Mutating a nanobody against phospholipase D

The target is phospholipase D from Betaproteobacteria.

Target sequence: MRKIVPLFLICALAISPAYARKKSAAQELEGAVTSMLQPGSFKVPATGEIEVAFSPNEGAEKLVIKTIDSARSSIRLMAYSFTSAAVVSALLHAKKRGVDVAMVVDSKGNMDEDRSGKATAALSTLATAGVSVRTISIFAIAHDKTIIVDEATVETGSYNFTSSAATRNSENVIVHWNNPQLAAVYLKHFERNWKQGVDFKKRY

Starting nanobody: QVQLQESGGGLVQAGGSLRLSCAVSGIFFSDVFMYWYRQAPGKQRELVAIIVDDIFQNYADSAKGRFTISRDNTKNTVYLQMDNLKPEDTAVYYCNADTSRGEYWGQGTQVTVSS

The two are predicted to dock like this:
């Protein structure tokens, strides 16, 4: 980011005609503030690169794992069904790298309907490794399937984090690489769910 | 084709030890959960232990402190060391692999602990 003049100091320093050149920095700040004050849809610039993959067996799982493996500082994950060994392994390795990992998953689908014990075992393993895990039950279904990486990258689509999504279902995965403004919008959505979740209690 | 083969079961007196092995073929361990389950007569199959890679392990409460899951990547084998065995540990023990290509089960090995 270029620091031509801090816009916050403009009220003190930039009363001059130099504010005519403030068109991009001041306009971007004003637009962001206005967007926050008027709930609804969000517009963000289309920056960075978009990568897509599909299932069954057409690269969707590999793209999800690639996104997690790219993490260097933070992961924020929202899920409905969460049983995939590959996704759990990738998150554990991210945690071992020192990445700050936090996640919110649907309570009913992962706690009450986990007949094999695999969903609660996966969540327990993540919690033991130091991943911050919450469950949420205030919605009919917490149905997001989204990963935000390093406050800059967003993975989303139809892909539940399950083996069926990888090998049996028709799924789409889209990754918005290096779009921090998009990631900021998704992080606010994550925080809304996180604040209303409850800490996961290990069962294994 | 992925195959799982358990061995090491048998009859042991209470307080004794057994080591179960699960030989795995047709798969790499890089993205695989390995599990031990058991099923006692007339009971539902229950999760006993889980290993992710060779670093992360968890156990059911009934197994903590007595059982240890481990793996040897050079032999493609997962182990369950069972110490201080009790008659309640009598069951068929199954290994399970959960992979991106599907879920696989071994045929099971019988463990019988006499009082």
């Amino acid at each position: 980011m270029r620091k031509i003049v801090p816009l916050f100091l403009i009220c003190a320093l930039a009363i001059s005609p130099a504010y005519a050149r403030k068109k991009s920095a001041a306009q971007e700040l004003e637009g962001a503030v206005t967007s926050m004050l008027q709930p609804g849809s969000f517009k963000v610039p289309a920056t960075g690169e978009i990568e897509v993959a599909f299932s069954p067996n057409e690269g969707a799982e590999k793209l999800v794992i690639k996104t997690i493996d790219s993490a260097r500082s933070s992961i924020r994950l929202m899920a409905y069904s969460f049983t995939s060994a590959a996704v759990v392994s990738a998150l554990l390795h991210a945690k071992k790298r020192g990445v700050d990992v936090a996640m919110v998953v649907d309570s009913k689908g992962n706690m009450d309907e986990d007949r094999s014990g695999k969903a609660t075992a996966a969540l327990s393993t993540l919690a033991t490794a130091g991943v911050s895990v919450r469950t949420i039950s205030i919605f009919a279904i917490a149905h997001d399937k989204t990963i935000i990486v390093d406050e800059a990258t967003v993975e989303t689509g139809s892909y539940n984090f399950t083996s069926s999504a990888a090998t049996r279902n028709s799924e789409n995965v889209i990754v918005h690489w290096n779009n921090p403004q998009l990631a900021a919008v998704y992080l606010k959505h994550f925080e809304r769910n996180w604040k209303q979740g409850v800490d996961f209690k290990k069962r294994y | 084709q992925v195959q799982l083969q358990e061995s090491g079961g048998g009859l042991v007196q209470a307080g004794g030890s057994l080591r179960l092995s699960c030989a795995v073929s047709g798969i790499f361990f890089s993205d695989v959960f390995m599990y031990w389950y058991r099923q006692a007569p007339g009971k539902q199959r229950e999760l006993v232990a889980i290993i992710v890679d060779d670093i992360f392990q968890n156990y059911a409460d009934s197994a903590k402190g007595r059982f240890t899951i481990s793996r040897d990547n050079t032999k493609n084998t997962v182990y369950l060391q069972m110490d201080n065995l009790k008659p309640e540990d009598t069951a068929v023990y199954y290994c399970n692999a959960d992979t991106s290509r599907g879920e696989y089960w071994g045929q099971g090995t019988q463990v019988t602990v006499s009082s």

Every structure and every effect on binding here is a computer prediction, not a measurement.

1. The binder's Phe56 rests on target Leu92 and Ala129, while its Arg101 grazes target Thr167. Would F56Y and R101S tighten or loosen the predicted grip? Neither, likely. Tyr56 keeps both contacts and adds target Thr125, and Ser101 still grazes Thr167, so both mutations seem tolerated. The starting design remains the incumbent, the best so far and the base for the next step.

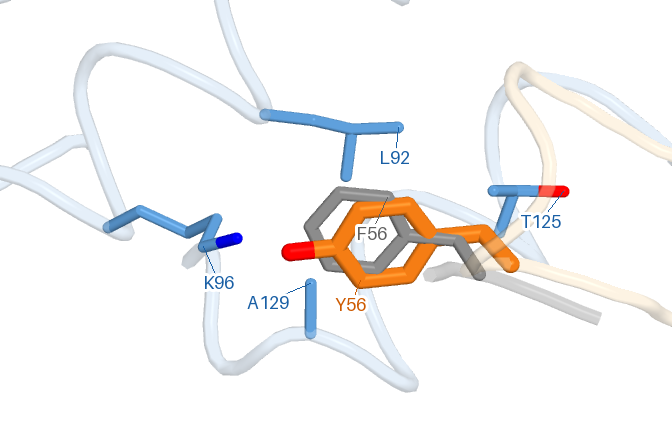
F56Y, with the old side chain gray, the new one orange, and target Leu92, Lys96, Thr125 and Ala129 blue. Dashes in these pictures mark polar contacts in a single prediction; a bond that most other predictions lack is treated as absent in the text.

2. Binder Asp31 has no steady partner, and Tyr35 lies against target Lys118. Do D31Y and Y35L make the nanobody bind better? No, it is predicted to bind worse. The variant cannot be placed reliably on the target, so contacts cannot explain the loss.

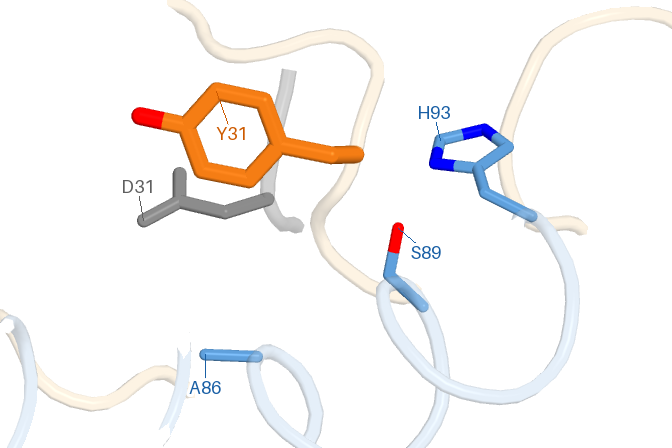
D31Y, overlaid on the earlier pose, near target Ala86, Ser89 and His93.

3. Binder Asn58 hydrogen-bonds to target Thr125 and touches target Tyr204, while Glu103 forms a salt bridge with target Lys118. Do N58A and E103D weaken binding? No, predicted binding looks unaffected, and the incumbent stays. Ala58 retains Tyr204 and the shorter Asp103 retains the bridge, suggesting that the hydrogen bond is dispensable.

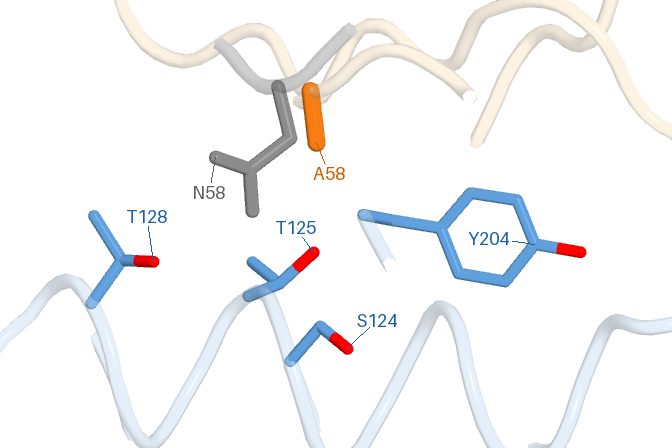
N58A beside target Ser124, Thr125 and Tyr204.

4. Binder Phe33 sits on target Ala85 and Val88, Thr99 and Arg101 skim target Ser163 and Thr167 respectively, and Asp31 has no regular contact. Is binding weaker or stronger with D31K, F33A, T99L and R101S? Much stronger, by prediction, and this becomes the incumbent. Ala33 keeps only Ala85, Leu99 skims Ser163, Lys31 and Ser101 lack steady partners, and Phe56 gains target Lys96. Removing a bulky ring may let the binder settle better, but no mutation can be credited alone.

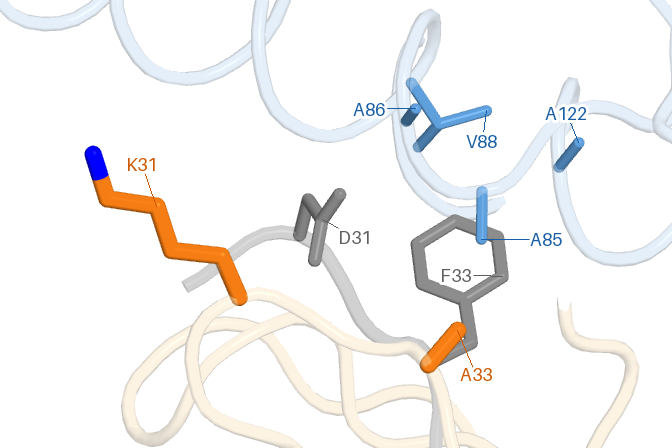
F33A and D31K with target Ala85, Ala86, Val88 and Ala122.

5. Binder Phe56 now meets target Leu92, His93 and Lys96, while Asn58 hydrogen-bonds to the target's Ser124 backbone and touches its Tyr204. Is the F56Y, N58Y variant better, worse or tied? Far better in the prediction, and both mutations carry forward. Tyr56 lies among target Ala85, Val88, Ser89, Leu92 and Thr125, Tyr58 covers target Ala121, and Ile55 gains target Leu92 and His93. The rings plausibly bury a largely nonpolar helical surface. Since F56Y brings no gain in step 1, it may depend on the other mutations.

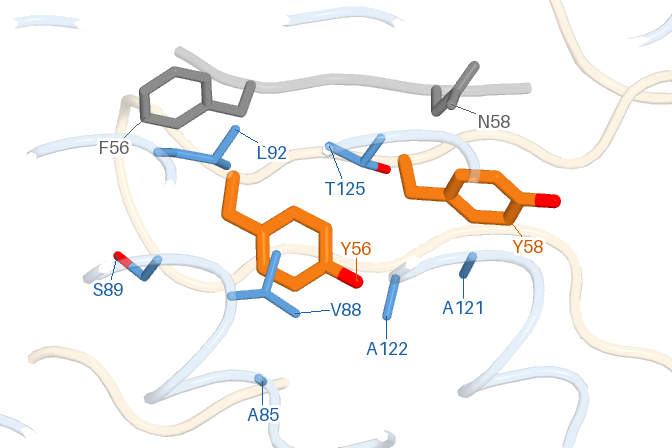
F56Y and N58Y with target Ala85, Val88, Leu92, Ala121 and Thr125.

6. Binder Tyr58 covers target Ala121, and Leu99 brushes target Thr167 and Arg168. Do Y58D and L99D raise binding? They don't; predicted binding falls sharply. Asp58 turns to target Tyr204 with a hydrogen bond, and Asp99 has no lasting contact. A charged group is probably a poor substitute for a ring over alanine.

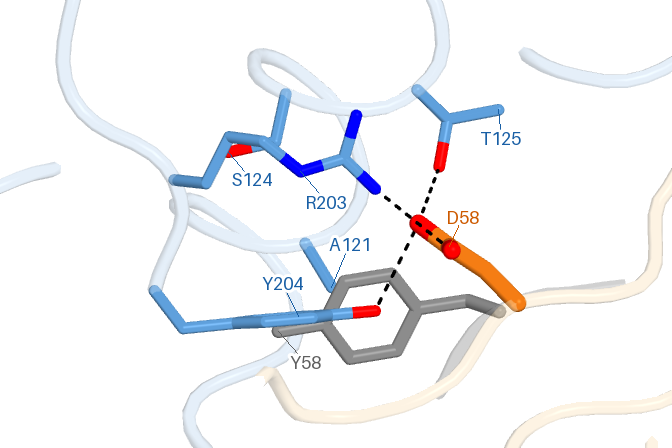
Y58D near target Ala121, Arg203 and Tyr204.

7. Binder Ala33 only just reaches target Ala85, as Leu99 does target Thr167 and Arg168. Would A33I and L99I tighten or loosen the modelled grip? Loosen it greatly. Ile33 presses on target Ala85 and Val88, as phenylalanine did, while Ile99 grazes target Ser163 and Thr167. This hints that bulk at binder position 33 is costly despite the added contact.

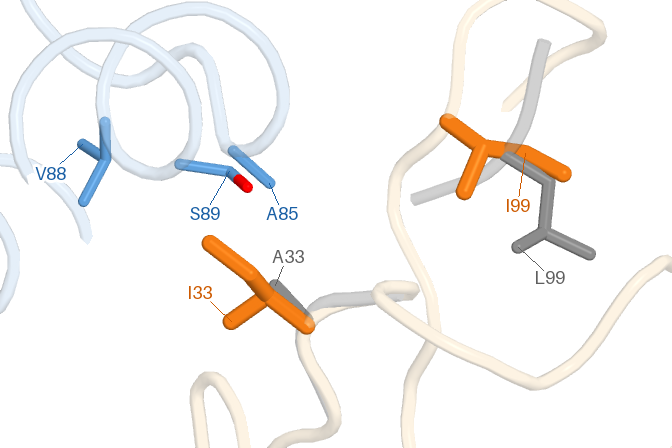
A33I and L99I, with the old binder overlaid on the new pose, near target Ala85, Val88 and Ser89.

8. Binder Tyr58 rests on target Ala121, and Glu103 now lightly touches target Lys118 and Arg168. Do Y58M and E103L improve binding? No, computed binding is far worse. Met58 shifts to target Thr125, and Leu103 only skims Arg168. Losing the ring, or an acid near two positive side chains, could be responsible.

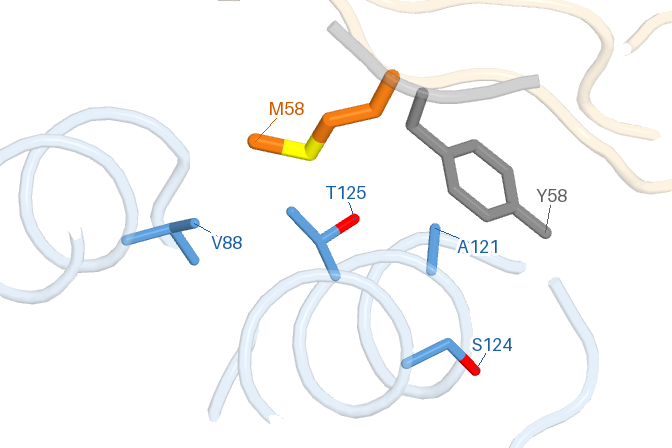
Y58M among target Val88, Ala121, Ser124 and Thr125.

9. Binder Tyr35 and Tyr58 lie against target Lys118 and Ala121 respectively. Do Y35I and Y58N weaken predicted binding? Yes, severely. No dependable arrangement of the complex emerges, so the cost of losing each ring remains unclear.

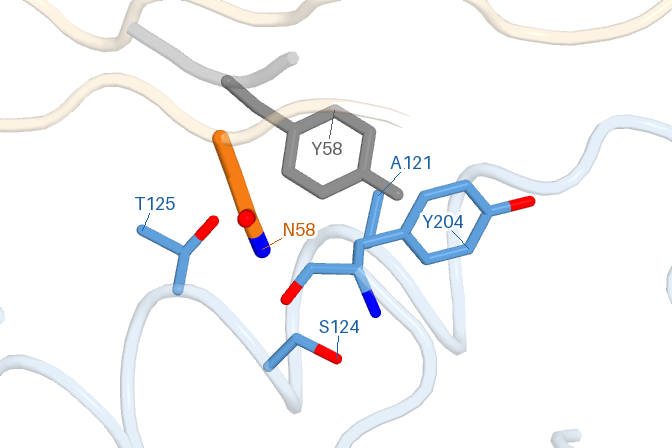
Y58N with target Ala121, Ser124, Thr125 and Tyr204.

10. With binder Tyr58 on target Ala121 and Glu103 brushing target Lys118 and Arg168, how does a Y58A, E103D variant compare: better, worse or tied? Far worse, as modelled. Asp103 forms a salt bridge with Lys118, but Ala58 moves to target Tyr204, and Ile55 loses target Leu92 and His93. The same replacements are harmless in step 3, which points to the missing tyrosine.

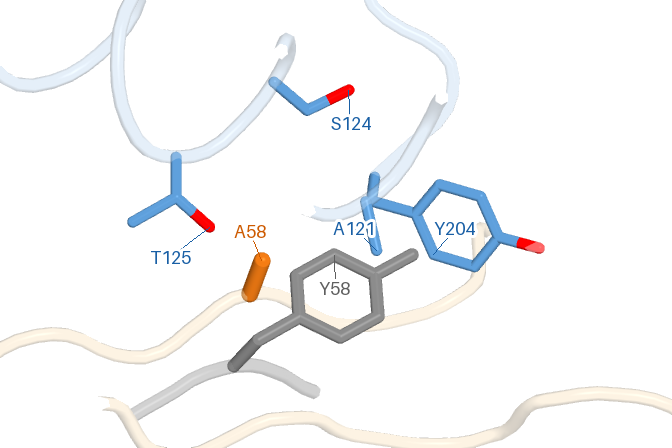
Y58A beside target Ala121, Thr125 and Tyr204.

11. Binder Ser100 grazes target Asn57 and Thr167, and Gly102 grazes target Arg168. Is binding expected to be weaker or stronger with S100Q and G102Q? Neither, so the incumbent stands. Gln100 makes a backbone hydrogen bond to Thr167 and Gln102 still grazes Arg168, but binder Asp98 loses its salt bridge to target Lys118. Gain and loss may cancel.

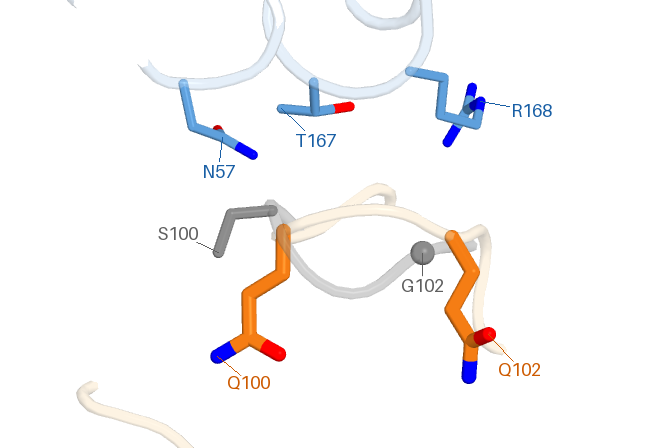
S100Q and G102Q with target Asn57, Thr167 and Arg168.

12. Binder Tyr35 meets target Lys118, Ile50 skims target Ala121, and Tyr56 fills the patch around target Val88. Binder Asp98 pairs with target Lys118 and Arg168 and hydrogen-bonds to target Ser163. Do Y35F, I50V, Y56G and D98N raise predicted binding? They don't; they lower it greatly. Phe35 and Val50 keep the old contacts, but Gly56 scarcely reaches target Leu92 and Thr125, and Asn98 only hydrogen-bonds to Lys118. The lost ring and charge are the likeliest causes.

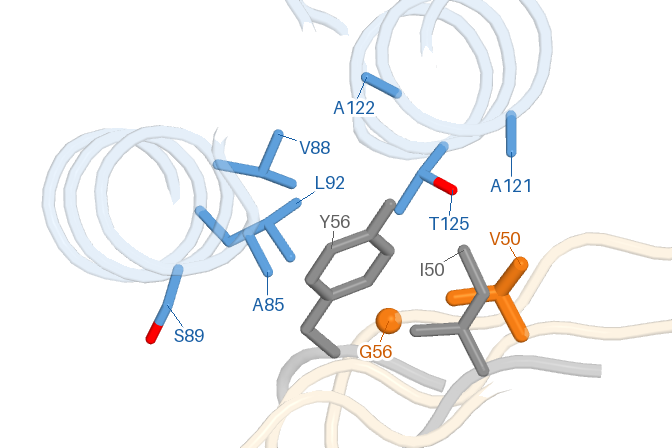
Y56G and I50V near target Val88, Leu92, Ala121 and Thr125.

13. Binder Val32 has no steady partner, and Val52 leans on target Ala85. Would V32A and V52A tighten or loosen the predicted grip? Tighten it, giving a new incumbent. Ala32 stays unengaged, and Ala52 just brushes target Ala85 and Ser89. Binder Asp54 gains a hydrogen bond to target His93, while Ile55 trades target Lys96 for Ser89. Smaller side chains may let this loop, CDR2, reseat against the helix.

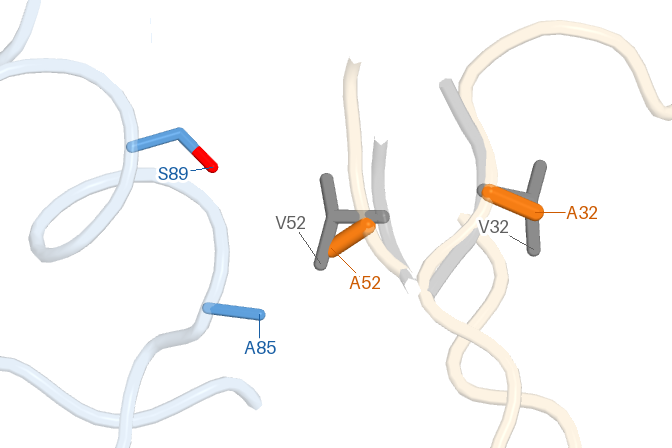
V52A and V32A with target Ala85 and Ser89.

14. Binder Asp53 touches target Ser89 and hydrogen-bonds to target His93, while Ile55 contacts both and target Leu92. Do D53T and I55Q weaken binding? Yes, in the prediction they do. Thr53 merely grazes Ser89, and Gln55 keeps only Leu92. Both let go of His93, which probably explains the decline.

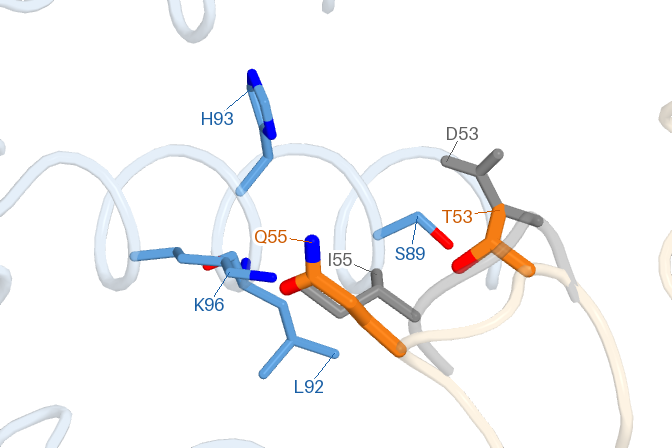
I55Q and D53T beside target Ser89, Leu92, His93 and Lys96.

15. Binder Ala33 and Ala52 brush target Ala85, and Asp98 hydrogen-bonds to target Ser163. Binder Tyr56 fills its patch and now hydrogen-bonds to the target's Ala122 backbone. Is binding weaker or stronger with A33I, A52L, Y56T and D98N? Much weaker, as computed. The variant has no trustworthy placement, so crowding and the missing ring are only guesses at the cause.

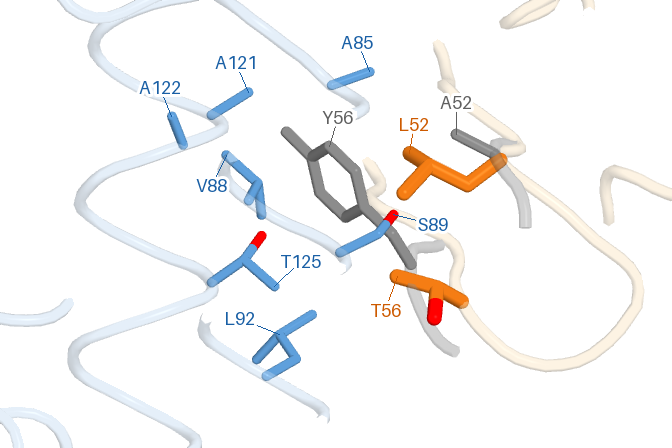
Y56T and A52L, overlaid on the earlier pose, with target Ala85, Val88, Ser89, Leu92 and Ala122.

16. Binder Asp53 holds target Ser89 and His93, Tyr56 and Tyr58 cover the surface around target Val88 and Ala121, and Ser100 makes a backbone hydrogen bond to target Asn57. Is the D53L, Y56I, Y58H, S100Y variant better, worse or tied? Far worse, by prediction. His58 keeps Ala121 and Tyr100 rests on Asn57, but Leu53 only skims Ser89 and Ile56 loses steady contact. Binder Gln57 moves onto target Ala85 and Val88, apparently without making up for the ring.

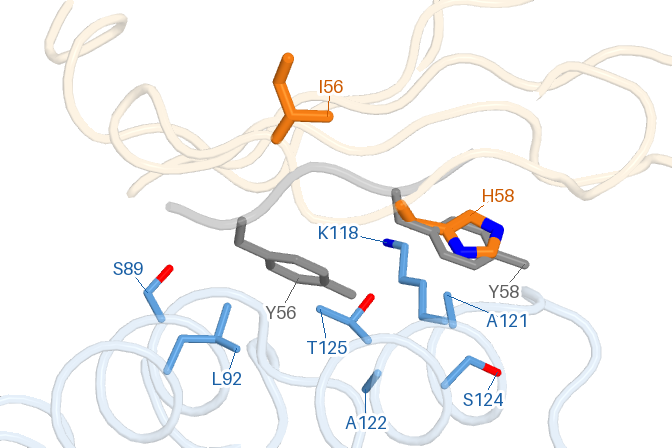
Y56I and Y58H near target Leu92, Ala121, Ala122 and Thr125.

17. Binder Ala33 grazes target Ala85, and Tyr35 lies along target Lys118. Do A33Y and Y35W raise binding? They don't; modelled binding drops steeply. Tyr33 contacts target Ala85 and Ala86 and Trp35 keeps Lys118, but binder Asp53 switches its hydrogen bond from target His93 to Ser89. The larger rings may push CDR2 out of position.

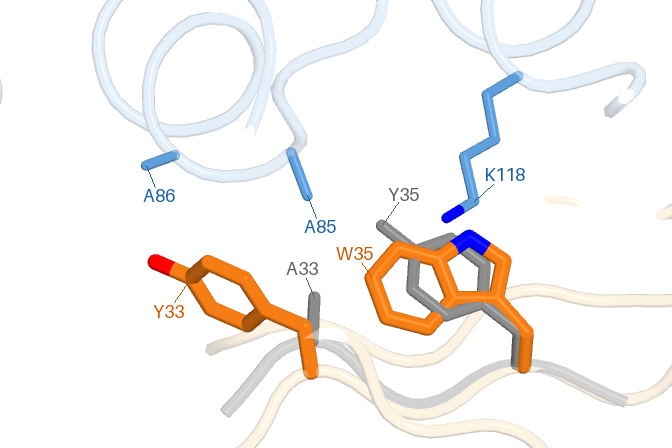
Y35W and A33Y with target Ala85, Ala86 and Lys118.

18. Binder Tyr35 meets target Lys118, and Ile55 sits on target Ser89, Leu92 and His93. Would Y35Q and I55N tighten or loosen the predicted grip? Loosen it greatly. Polar amides may replace nonpolar packing poorly, though the complex is too uncertain for contacts to confirm this.

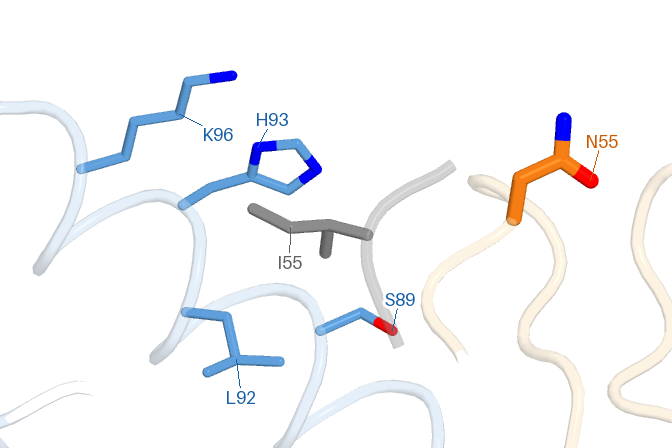
I55N, overlaid on the earlier pose, near target Ser89, Leu92, His93 and Lys96.

The best design overall comes from step 13 and is predicted to bind far better than the start. It carries D31K, V32A, F33A, V52A, F56Y, N58Y, T99L and R101S.

Final sequence: QVQLQESGGGLVQAGGSLRLSCAVSGIFFSKAAMYWYRQAPGKQRELVAIIADDIYQYYADSAKGRFTISRDNTKNTVYLQMDNLKPEDTAVYYCNADLSSGEYWGQGTQVTVSS

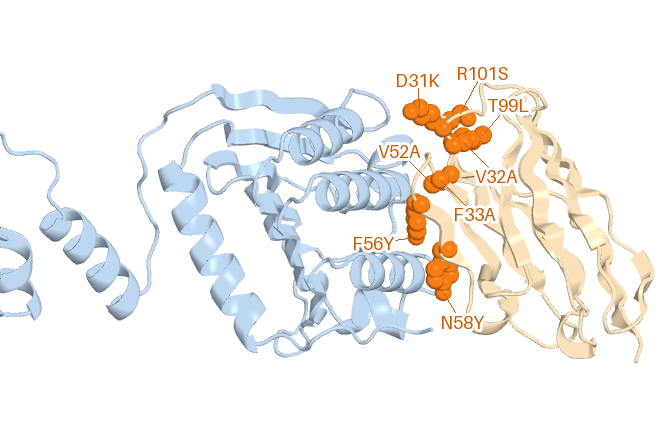
The final complex, with the target pale blue, the binder pale orange, and side chains that differ from the start as orange spheres.

What does this target want from a binder? The predictions favor tyrosines at binder positions 56 and 58, covering target Ala85, Val88, Leu92, Ala121 and Thr125. Beside them, they favor nonpolar Ile55, with Asp53 and Asp54 hydrogen-bonding to target His93. Binder Tyr35 and an acid at 103 suit target Lys118, while binder Tyr37 and Asp98 hydrogen-bond to the target's Ser116 backbone and Ser163. Small residues at binder positions 33 and 52 appear to leave room for this fit.

Because mutations come in groups, these individual roles are inferences. The predictions argue against adding bulk at 33, replacing the tyrosines at 35, 56 or 58, or making 55 polar, even when a variant picks up new contacts elsewhere.